A phenylalanine on a loop is the most distinctive residue of this site on the DUF7053 domain-containing protein from Tulosesus angulatus, and the starting nanobody closed around its ring. The structures and binding outcomes described here were all predicted by computer, and none was measured.

Target sequence: MAILTSSRNFTYESHIKAPVQEVIAFLQDAPSLASQSPVFISIHIHPDTSTTEPYWHVITERVPIVGSIETSTRIRVRFLPTAEGVSCTVRASLGVRMQTDYVVEEKSEGESLLKESTTMKASVFLINFTYPIMRDAHKTIIDSIAARAVQSGGLKL

Starting nanobody: QVQLQESGGGLVQAGGSLRVSCAASGRINKNIILAWFRQAPGKEREFLAAMFSSGLTNYGDSVRGRFTISRDYAKNSVDLQLDGLRPEDTAVYYCAAVDVSSLRSDDDDLVYWGQGTQVTVSS

Predicted structure:
């Protein structure tokens, strides 16, 4: 194991008042999912990826300033559709790496349980600053999806 | 190139205190983090504390407020005050200088290590 890196993980879940297939479709639309983040600015498909594989996207985010360390506002994210949701792989500057799995379970007709499992790897120097920001942003994403589901139009794309 | 020399290790009784010091020389710029690690017998090297060029500090979970990092910018040194020492704190204590850009990889080619100083805590 690299002595200059550390890992953190968290899980979060929320009830979503929407059918399973509707939640899954929303999660698998990368702009729709990414825009739920409180730090989101923009998203586009990475120009070097082909249309034949899961695509990497470039997402621009608001990044907190940490002392004299320059933080990147651009990250690369791959959104891999799965049978139950989406698996997101994040590569960001300063060695930040994340793996987020979203899994949707049907609880009853019109009600779903959205689960997140996230692992973050970052430098031992930065992880205490970056992990709480990432964790809170991810919880906000799920809470935003839950709130949107009960609004007019719901999670329909 | 950064050169690092640790000092201040030794034998101390449990509950005691010790100060380890790291003199840094060579090119030190705003992108260099000065840090302390330790390696106990049979364990991996463990992060203890870091001082950024801004004066910002960060501590590893294991120190729980018992260790304090400080920096003398005029001497280009970083010290680690070790208080409330326990036998499990017995280790070789290493100073490191890390270029911020190297935080993007697991490669430690951009990390400069000191030779280490032994701290032994008797029960």
């Amino acid at each position: 194991m690299a002595i200059l890196t550390s890992s953190r993980n968290f899980t979060y879940e929320s009830h979503i008042k929407a059918p399973v297939q509707e939640v899954i479709a929303f999660l698998q639309d990368a702009p729709s999912l990414a825009s739920q983040s409180p730090v989101f600015i923009s998203i586009h498909i990475h120009p070097d990826t082909s249309t034949t594989e899961p695509y990497w996207h470039v997402i621009t985010e608001r990044v907190p300033i940490v002392g004299s360390i320059e933080t990147s506002t651009r990250i690369r994210v791959r959104f891999l559709p799965t049978a139950e949701g989406v698996s997101c792989t994040v590569r960001a500057s300063l060695g930040v790496r994340m793996q987020t799995d979203y899994v949707v379970e049907e609880k009853s007709e019109g009600e779903s349980l959205l689960k997140e499992s996230t692992t973050m790897k970052a430098s031992v120097f930065l992880i205490n600053f970056t992990y709480p920001i990432m964790r809170d942003a991810h919880k906000t994403i799920i809470d935003s999806i839950a709130a949107r589901a009960v609004q007019s139009g719901g999670l329909k794309l | 190139q950064v050169q690092l020399q640790e000092s201040g290790g030794g034998l101390v009784q449990a509950g005691g205190s010790l100060r380890v010091s790291c003199a840094a020389s060579g090119r030190i710029n705003k992108n260099i983090i000065l840090a302390w690690f330790r390696q106990a017998p049979g364990k991996e090297r463990e992060f203890l504390a870091a001082m950024f060029s801004s004066g910002l500090t960060n501590y590893g979970d294991s120190v729980r407020g018992r260790f304090t990092i400080s920096r003398d910018y005029a001497k280009n040194s970083v010290d680690l005050q070790l208080d409330g020492l326990r036998p499990e704190d017995t280790a070789v204590y290493y100073c490191a200088a890390v270029d911020v850009s190297s935080l993007r990889s697991d490669d430690d080619d951009l990390v400069y290590w000191g030779q280490g100083t032994q701290v032994t805590v008797s029960s």

Numbering runs sequentially along each chain, not by an antibody scheme. The phenylalanine is target F125, which was surrounded by binder I33, A35, F37, F47, A50, F52, V98 and L103. Binder CDR2 also met target N128 and F129, CDR3 reached L94 and G95, and the framework covered I3 and L4 and formed a salt bridge with R8. Substitutions always refer to the binder, and each mutant was built on, and compared with, the best design so far.

## Mutant 1: S53->T and L103->D

S53 in CDR2 had no steady target contact. L103 in CDR3 lay against target F125 and L126, and its backbone hydrogen-bonded to that of G95. The pair was predicted to diminish binding sharply and was dropped. No reliable pose emerged, probably because a carboxylate is costly to bury against hydrophobic side chains.

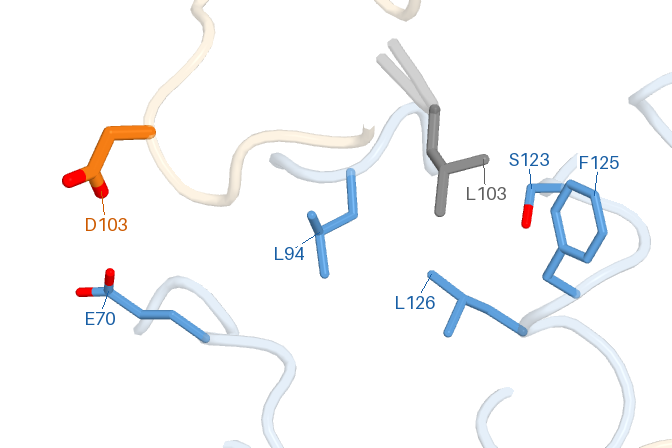
L103->D overlaid on the earlier pose near target L94, F125 and L126, with the old side chain gray, the new one orange and target residues blue. Dashes in these pictures mark polar contacts in a single prediction; only those that persist from model to model count as bonds in the text.

## Mutant 2: K30->L and L103->I

K30 in CDR1 made no lasting contact, while L103 touched target F125 and L126. Predicted binding diminished greatly, so neither substitution was kept. The complex could not be modelled with confidence. Isoleucine is as hydrophobic as leucine but branches closer to the backbone, so shape may matter here, though K30->L could also be responsible.

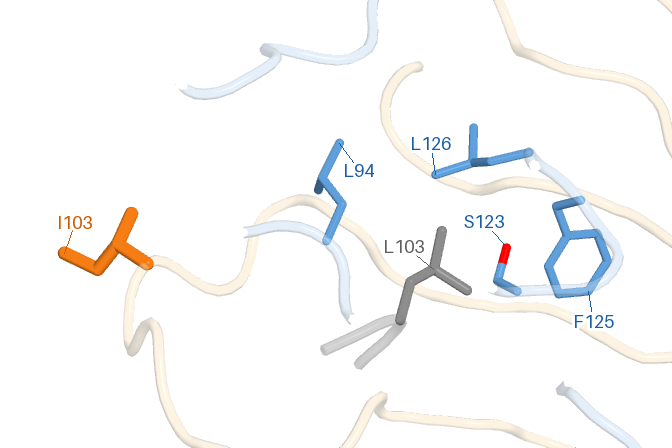
L103->I overlaid on the earlier pose beside target L94, F125 and L126.

## Mutant 3: L103->V and V111->W

Both positions are in CDR3, where L103 met target F125 and L126 and V111 only grazed L4. A large predicted drop in binding ruled this mutant out. It had no dependable pose. Valine may fall short of leucine's partners, and tryptophan may crowd the space near L4.

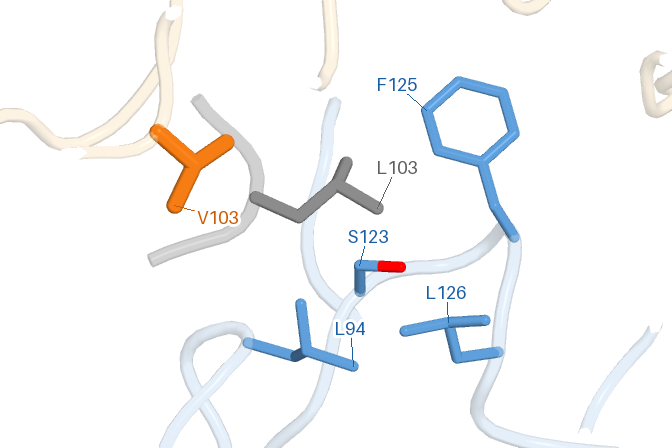
L103->V overlaid on the earlier pose near target S123, F125 and L126.

## Mutant 4: I33->R and L103->N

I33 in CDR1 and L103 both rested on target F125. Replacing them was predicted to diminish binding severely, and the starting design stayed. No convincing complex formed, plausibly because a charge and an amide are poor substitutes for the hydrocarbon around that ring.

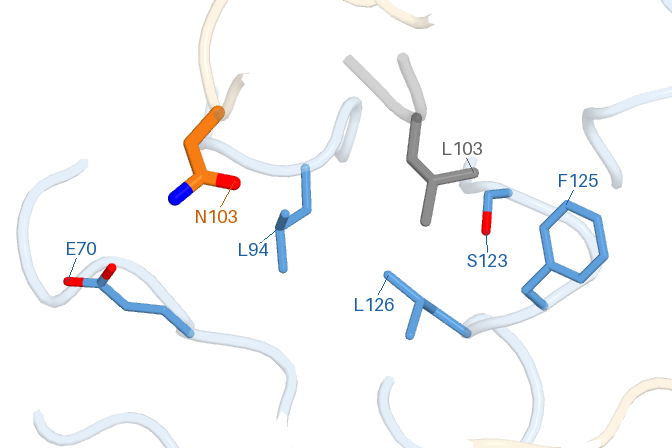
L103->N overlaid on the earlier pose near target E70, F125 and L126.

## Mutant 5: I33->V and Y59->F

I33 touched target F125, and Y59 in CDR2 hydrogen-bonded to N128 through its backbone. These conservative substitutions were predicted to diminish binding and were discarded. The pose became uncertain. Phenylalanine can make the same backbone bond, which puts some suspicion on valine's shorter reach, but the two were not tested separately.

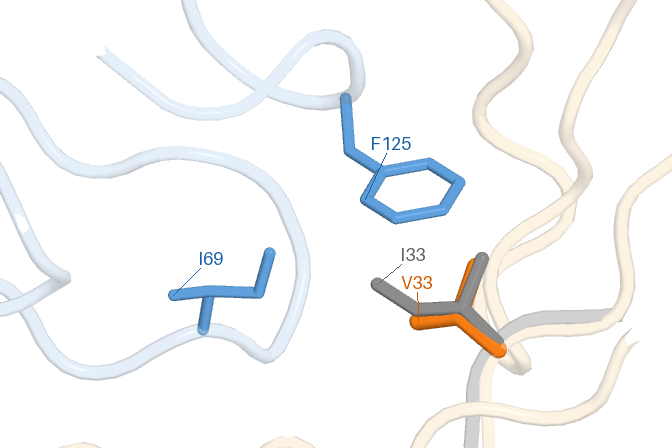
I33->V overlaid on the earlier pose beside target I69 and F125.

## Mutant 6: I33->M and L103->M

Here the same two neighbors of target F125, I33 and L103, both became methionine. Binding was predicted to diminish steeply, and the mutant was set aside. It gave no trustworthy pose despite staying hydrophobic, which suggests that flexible, unbranched chains did not reproduce the original fit.

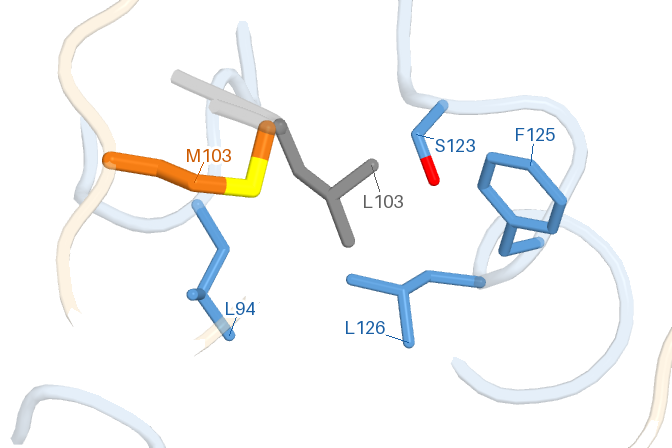
L103->M overlaid on the earlier pose near target L94, F125 and L126.

## Mutant 7: R104->H and D106->S

In CDR3, R104 leaned on target L94 and D106 brushed T5. Predicted binding was essentially unchanged, and the starting design remained the best so far. H104 lay against target S93 and hydrogen-bonded to the L94 backbone, while S106 made no steady contact. Binder D108 gained a hydrogen bond to the backbone of target M1, but L103 lost touch with L126. The gains and losses may have cancelled.

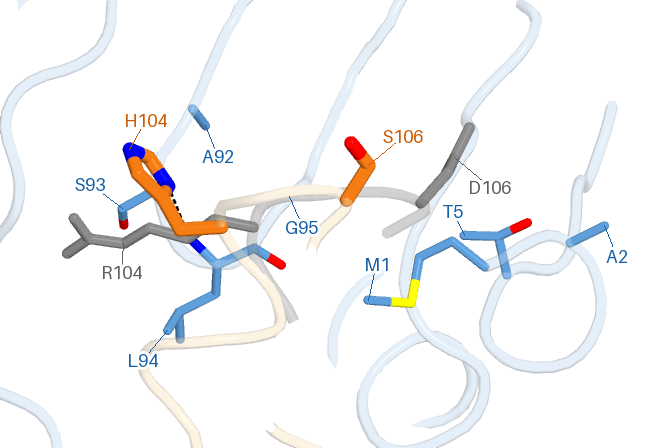
R104->H and D106->S with target T5, S93 and L94.

## Mutant 8: V100->H and D108->Y

V100 had no regular partner, and D108, also in CDR3, barely reached target L4. The mutant was predicted to diminish binding heavily and was not kept. It could not be placed reliably on the target. The sparse original contacts do not explain this, although two new rings might have disturbed the loop.

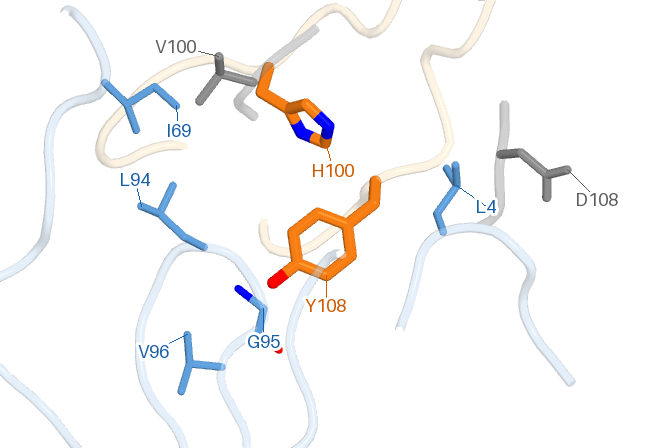
D108->Y and V100->H overlaid on the earlier pose near target L4, I69 and L94.

## Mutant 9: F52->P and D108->G

F52 in CDR2 spanned target F125, L126 and F129, whereas D108 just skimmed L4. Predicted binding fell far below that of the starting design, which was retained. No credible pose remained. Proline probably removed a broad hydrophobic contact, and glycine may have loosened CDR3.

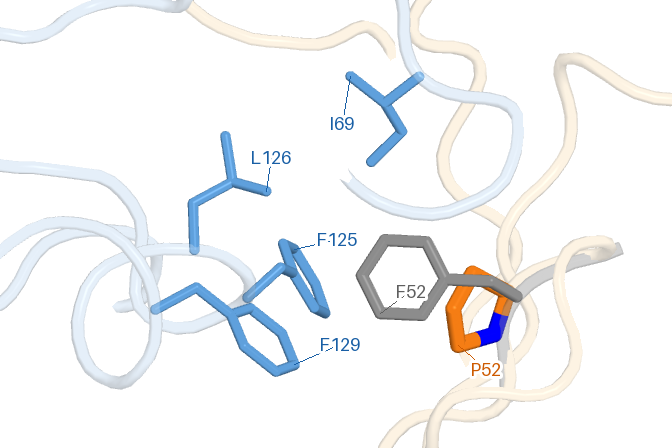
F52->P overlaid on the earlier pose beside target F125, L126 and F129.

## Mutant 10: N58->R and D106->P

N58 in CDR2 hydrogen-bonded to target N128 and to the backbone of V124 and F125, and it also touched F129. D106 lightly contacted T5. Together the substitutions were predicted to diminish binding greatly, and they were abandoned. The binder had no settled placement. Arginine may be too long for a position so close to the target backbone, and proline could have distorted CDR3.

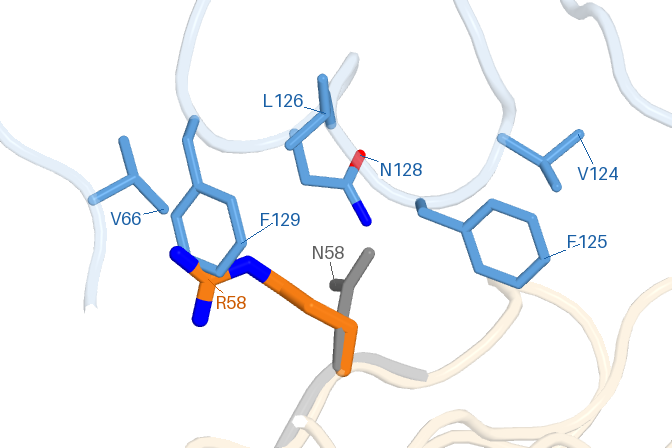
N58->R overlaid on the earlier pose near target V124, F125, N128 and F129.

## Mutant 11: K30->Y and N58->L

K30 had no stable contact, while N58 bonded to target N128 and the nearby backbone. The prediction was for greatly diminished binding, so the starting design stood. The modelled pose was unreliable. Leucine is close to asparagine in size but has no hydrogen-bonding side chain, so it may have left target polar groups without partners.

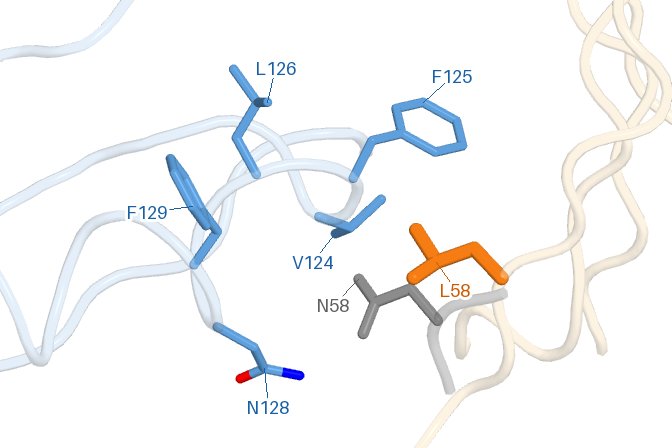
N58->L with target V124, F125, N128 and F129.

## Mutant 12: F52->Y and N58->V

F52 covered target F125, L126 and F129, and N58 supplied hydrogen bonds alongside it. This pair was predicted to diminish binding drastically and was rejected. No well-defined complex resulted. Valine cannot bond to N128 through its side chain, and tyrosine brings a hydroxyl into a hydrophobic patch, so either could be the cause.

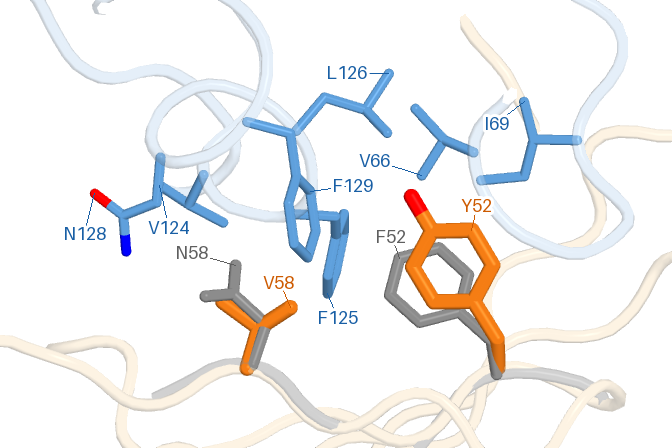
F52->Y and N58->V overlaid on the earlier pose near target F125, L126, N128 and F129.

## Mutant 13: L103->R and D108->T

L103 sat against target F125 and L126, and D108 was at the fringe of L4. Binding diminished sharply in the prediction, and neither substitution went forward. The pose was again uncertain, consistent with a long, charged side chain fitting poorly in leucine's place.

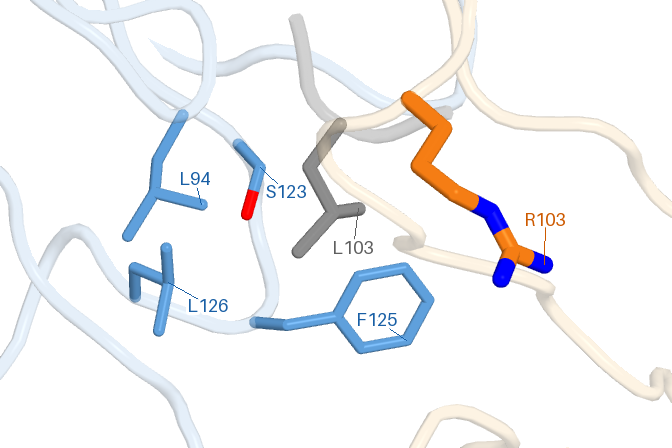
L103->R overlaid on the earlier pose near target L94, F125 and L126.

## Mutant 14: V100->I and S101->L

Neither of these adjacent CDR3 residues had a steady target contact. The pair was predicted to boost binding and became the best design so far. The pose shifted, I100 just reached target L94, L101 stayed without a regular partner, and binder F52 lost its contact with L126. These contacts hardly explain the gain, which may have come from a change in how CDR3 sat.

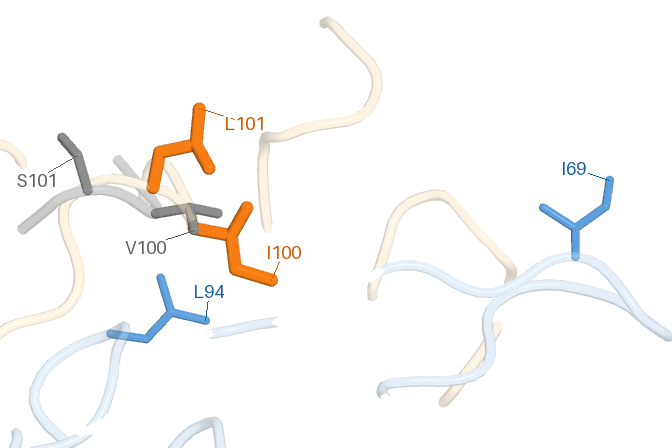
V100->I and S101->L with target I69 and L94.

## Mutant 15: A50->Y and V98->P

A50 in CDR2 and V98 in CDR3 both lined the pocket for target F125. A large loss of binding was predicted, leaving mutant 14 as the best design so far. No secure pose was found. Tyrosine probably filled space that the target's ring needed, and proline may have distorted the base of CDR3.

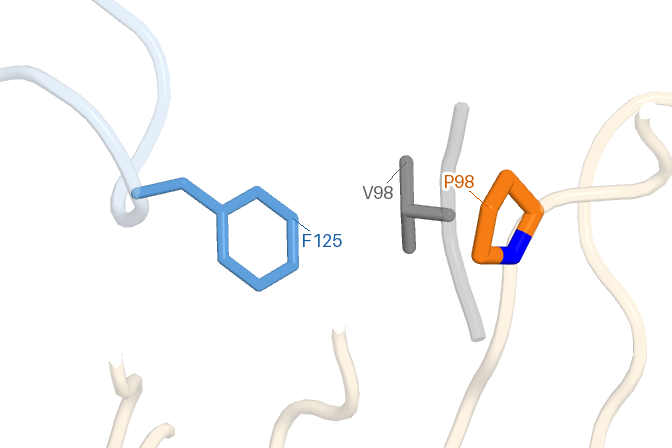
V98->P overlaid on the earlier pose beside target F125.

## Mutant 16: S53->W and N58->T

S53 had no consistent contact, while N58 bonded to target N128 and the backbone of V124 and F125. These substitutions were predicted to boost binding, and both joined I100 and L101 in the best design so far.

T58 gave up the bonds to the target backbone but kept the one to N128, and it nestled against F125 and F129. W53 made no steady contact. Elsewhere, binder F52 regained target L126, I100 settled onto L94, and D106 hydrogen-bonded to T5. Threonine is compact and offers both a hydroxyl and a methyl, a combination that arginine, leucine and valine lack. That may explain its fit, though W53 could have contributed indirectly.

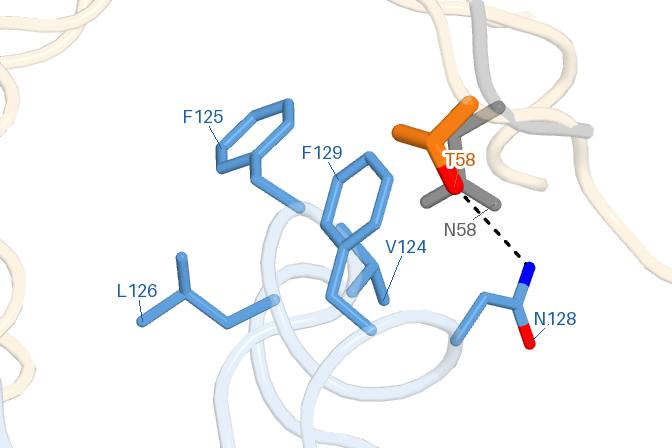
N58->T with target F125, N128 and F129.

## Mutant 17: R104->N and D109->P

R104 lay on target L94, and D109, further along CDR3, had no lasting contact. Predicted binding received a boost, making this the best design so far.

N104 stayed against target L94 and hydrogen-bonded to its backbone, while P109 rested on L4. Binder L103 recovered its backbone bond to G95, which had lapsed along the way, but left F125, and D106 lost its bond to T5. Histidine at 104 had also bonded to L94 without a net gain, so that bond may not be the whole explanation. Proline plausibly helped by covering L4 and stiffening the loop.

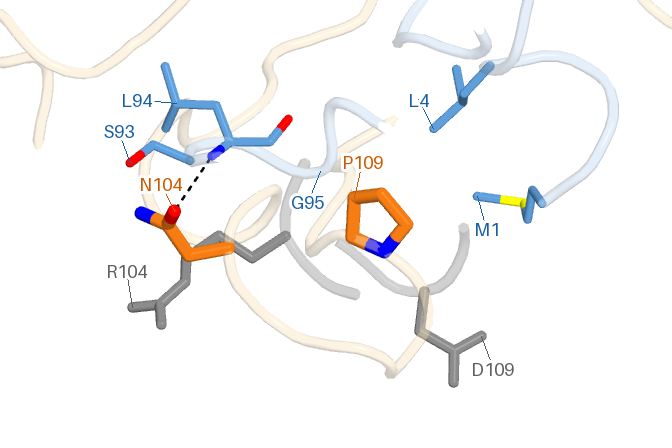
R104->N and D109->P with target L4, L94 and G95.

## Mutant 18: L103->K and P109->I

L103 now touched target L94, S123 and L126 and bonded to the G95 backbone, while P109 covered L4. Changing both was predicted to diminish binding greatly, and the mutant was discarded.

Neither new residue held a steady contact, and binder I100 and N104 both lost target L94. Binder D107 formed a salt bridge with target R97, but binder R64 came close to the like charge of target R8. CDR3 appears to have lost its hydrophobic grip, for which a salt bridge was too little compensation.

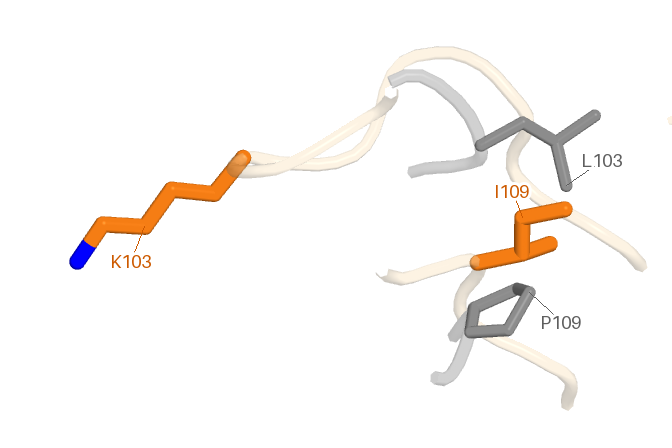
L103->K and P109->I, with the old binder overlaid on the new pose and no target residues drawn.

## What this target wants from a binder

The best design overall was mutant 17, carrying S53->W, N58->T, V100->I, S101->L, R104->N and D109->P. It had a confidently modelled interface and was predicted to bind far better than the start.

Final sequence: QVQLQESGGGLVQAGGSLRVSCAASGRINKNIILAWFRQAPGKEREFLAAMFWSGLTTYGDSVRGRFTISRDYAKNSVDLQLDGLRPEDTAVYYCAAVDILSLNSDDDPLVYWGQGTQVTVSS

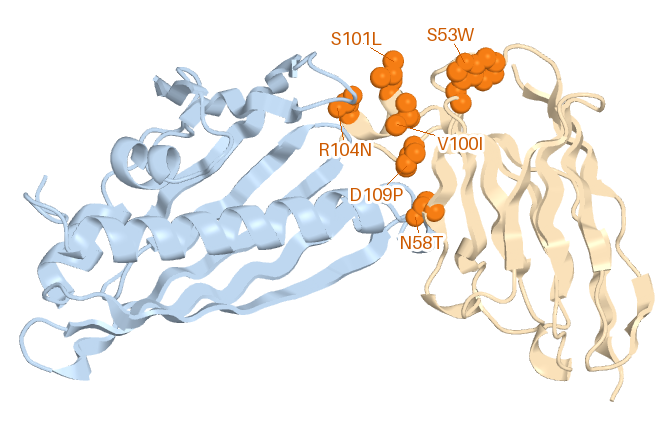
The final complex, with the target pale blue, the binder pale orange and side chains that differ from the start as orange spheres.

Every mutant paired two substitutions, so preferences at single positions are inferences. The predictions favor a snug hydrophobic pocket for target F125, built from binder I33, F37, F47, A50, F52 and V98. At binder position 58 they favor a small hydrogen-bonding side chain, with threonine meeting target N128 while touching F125 and F129.

In CDR3 they favor leucine at 103, since every mutant that replaced it had far weaker predicted binding, even with another hydrophobic residue. Around it, the preferred arrangement had binder I100 and N104 on target L94, and P109 on L4. Binder R45 and W113 covered target I3, and salt bridges from binder D61 to target R8 and from binder D106 to target R97 completed the rim.

The predictions argue against charge or reshaping in the F125 pocket, long or purely hydrophobic side chains at 58, and any replacement of L103. The gains came mostly from positions at the edge of the interface, with the hydrophobic core left intact.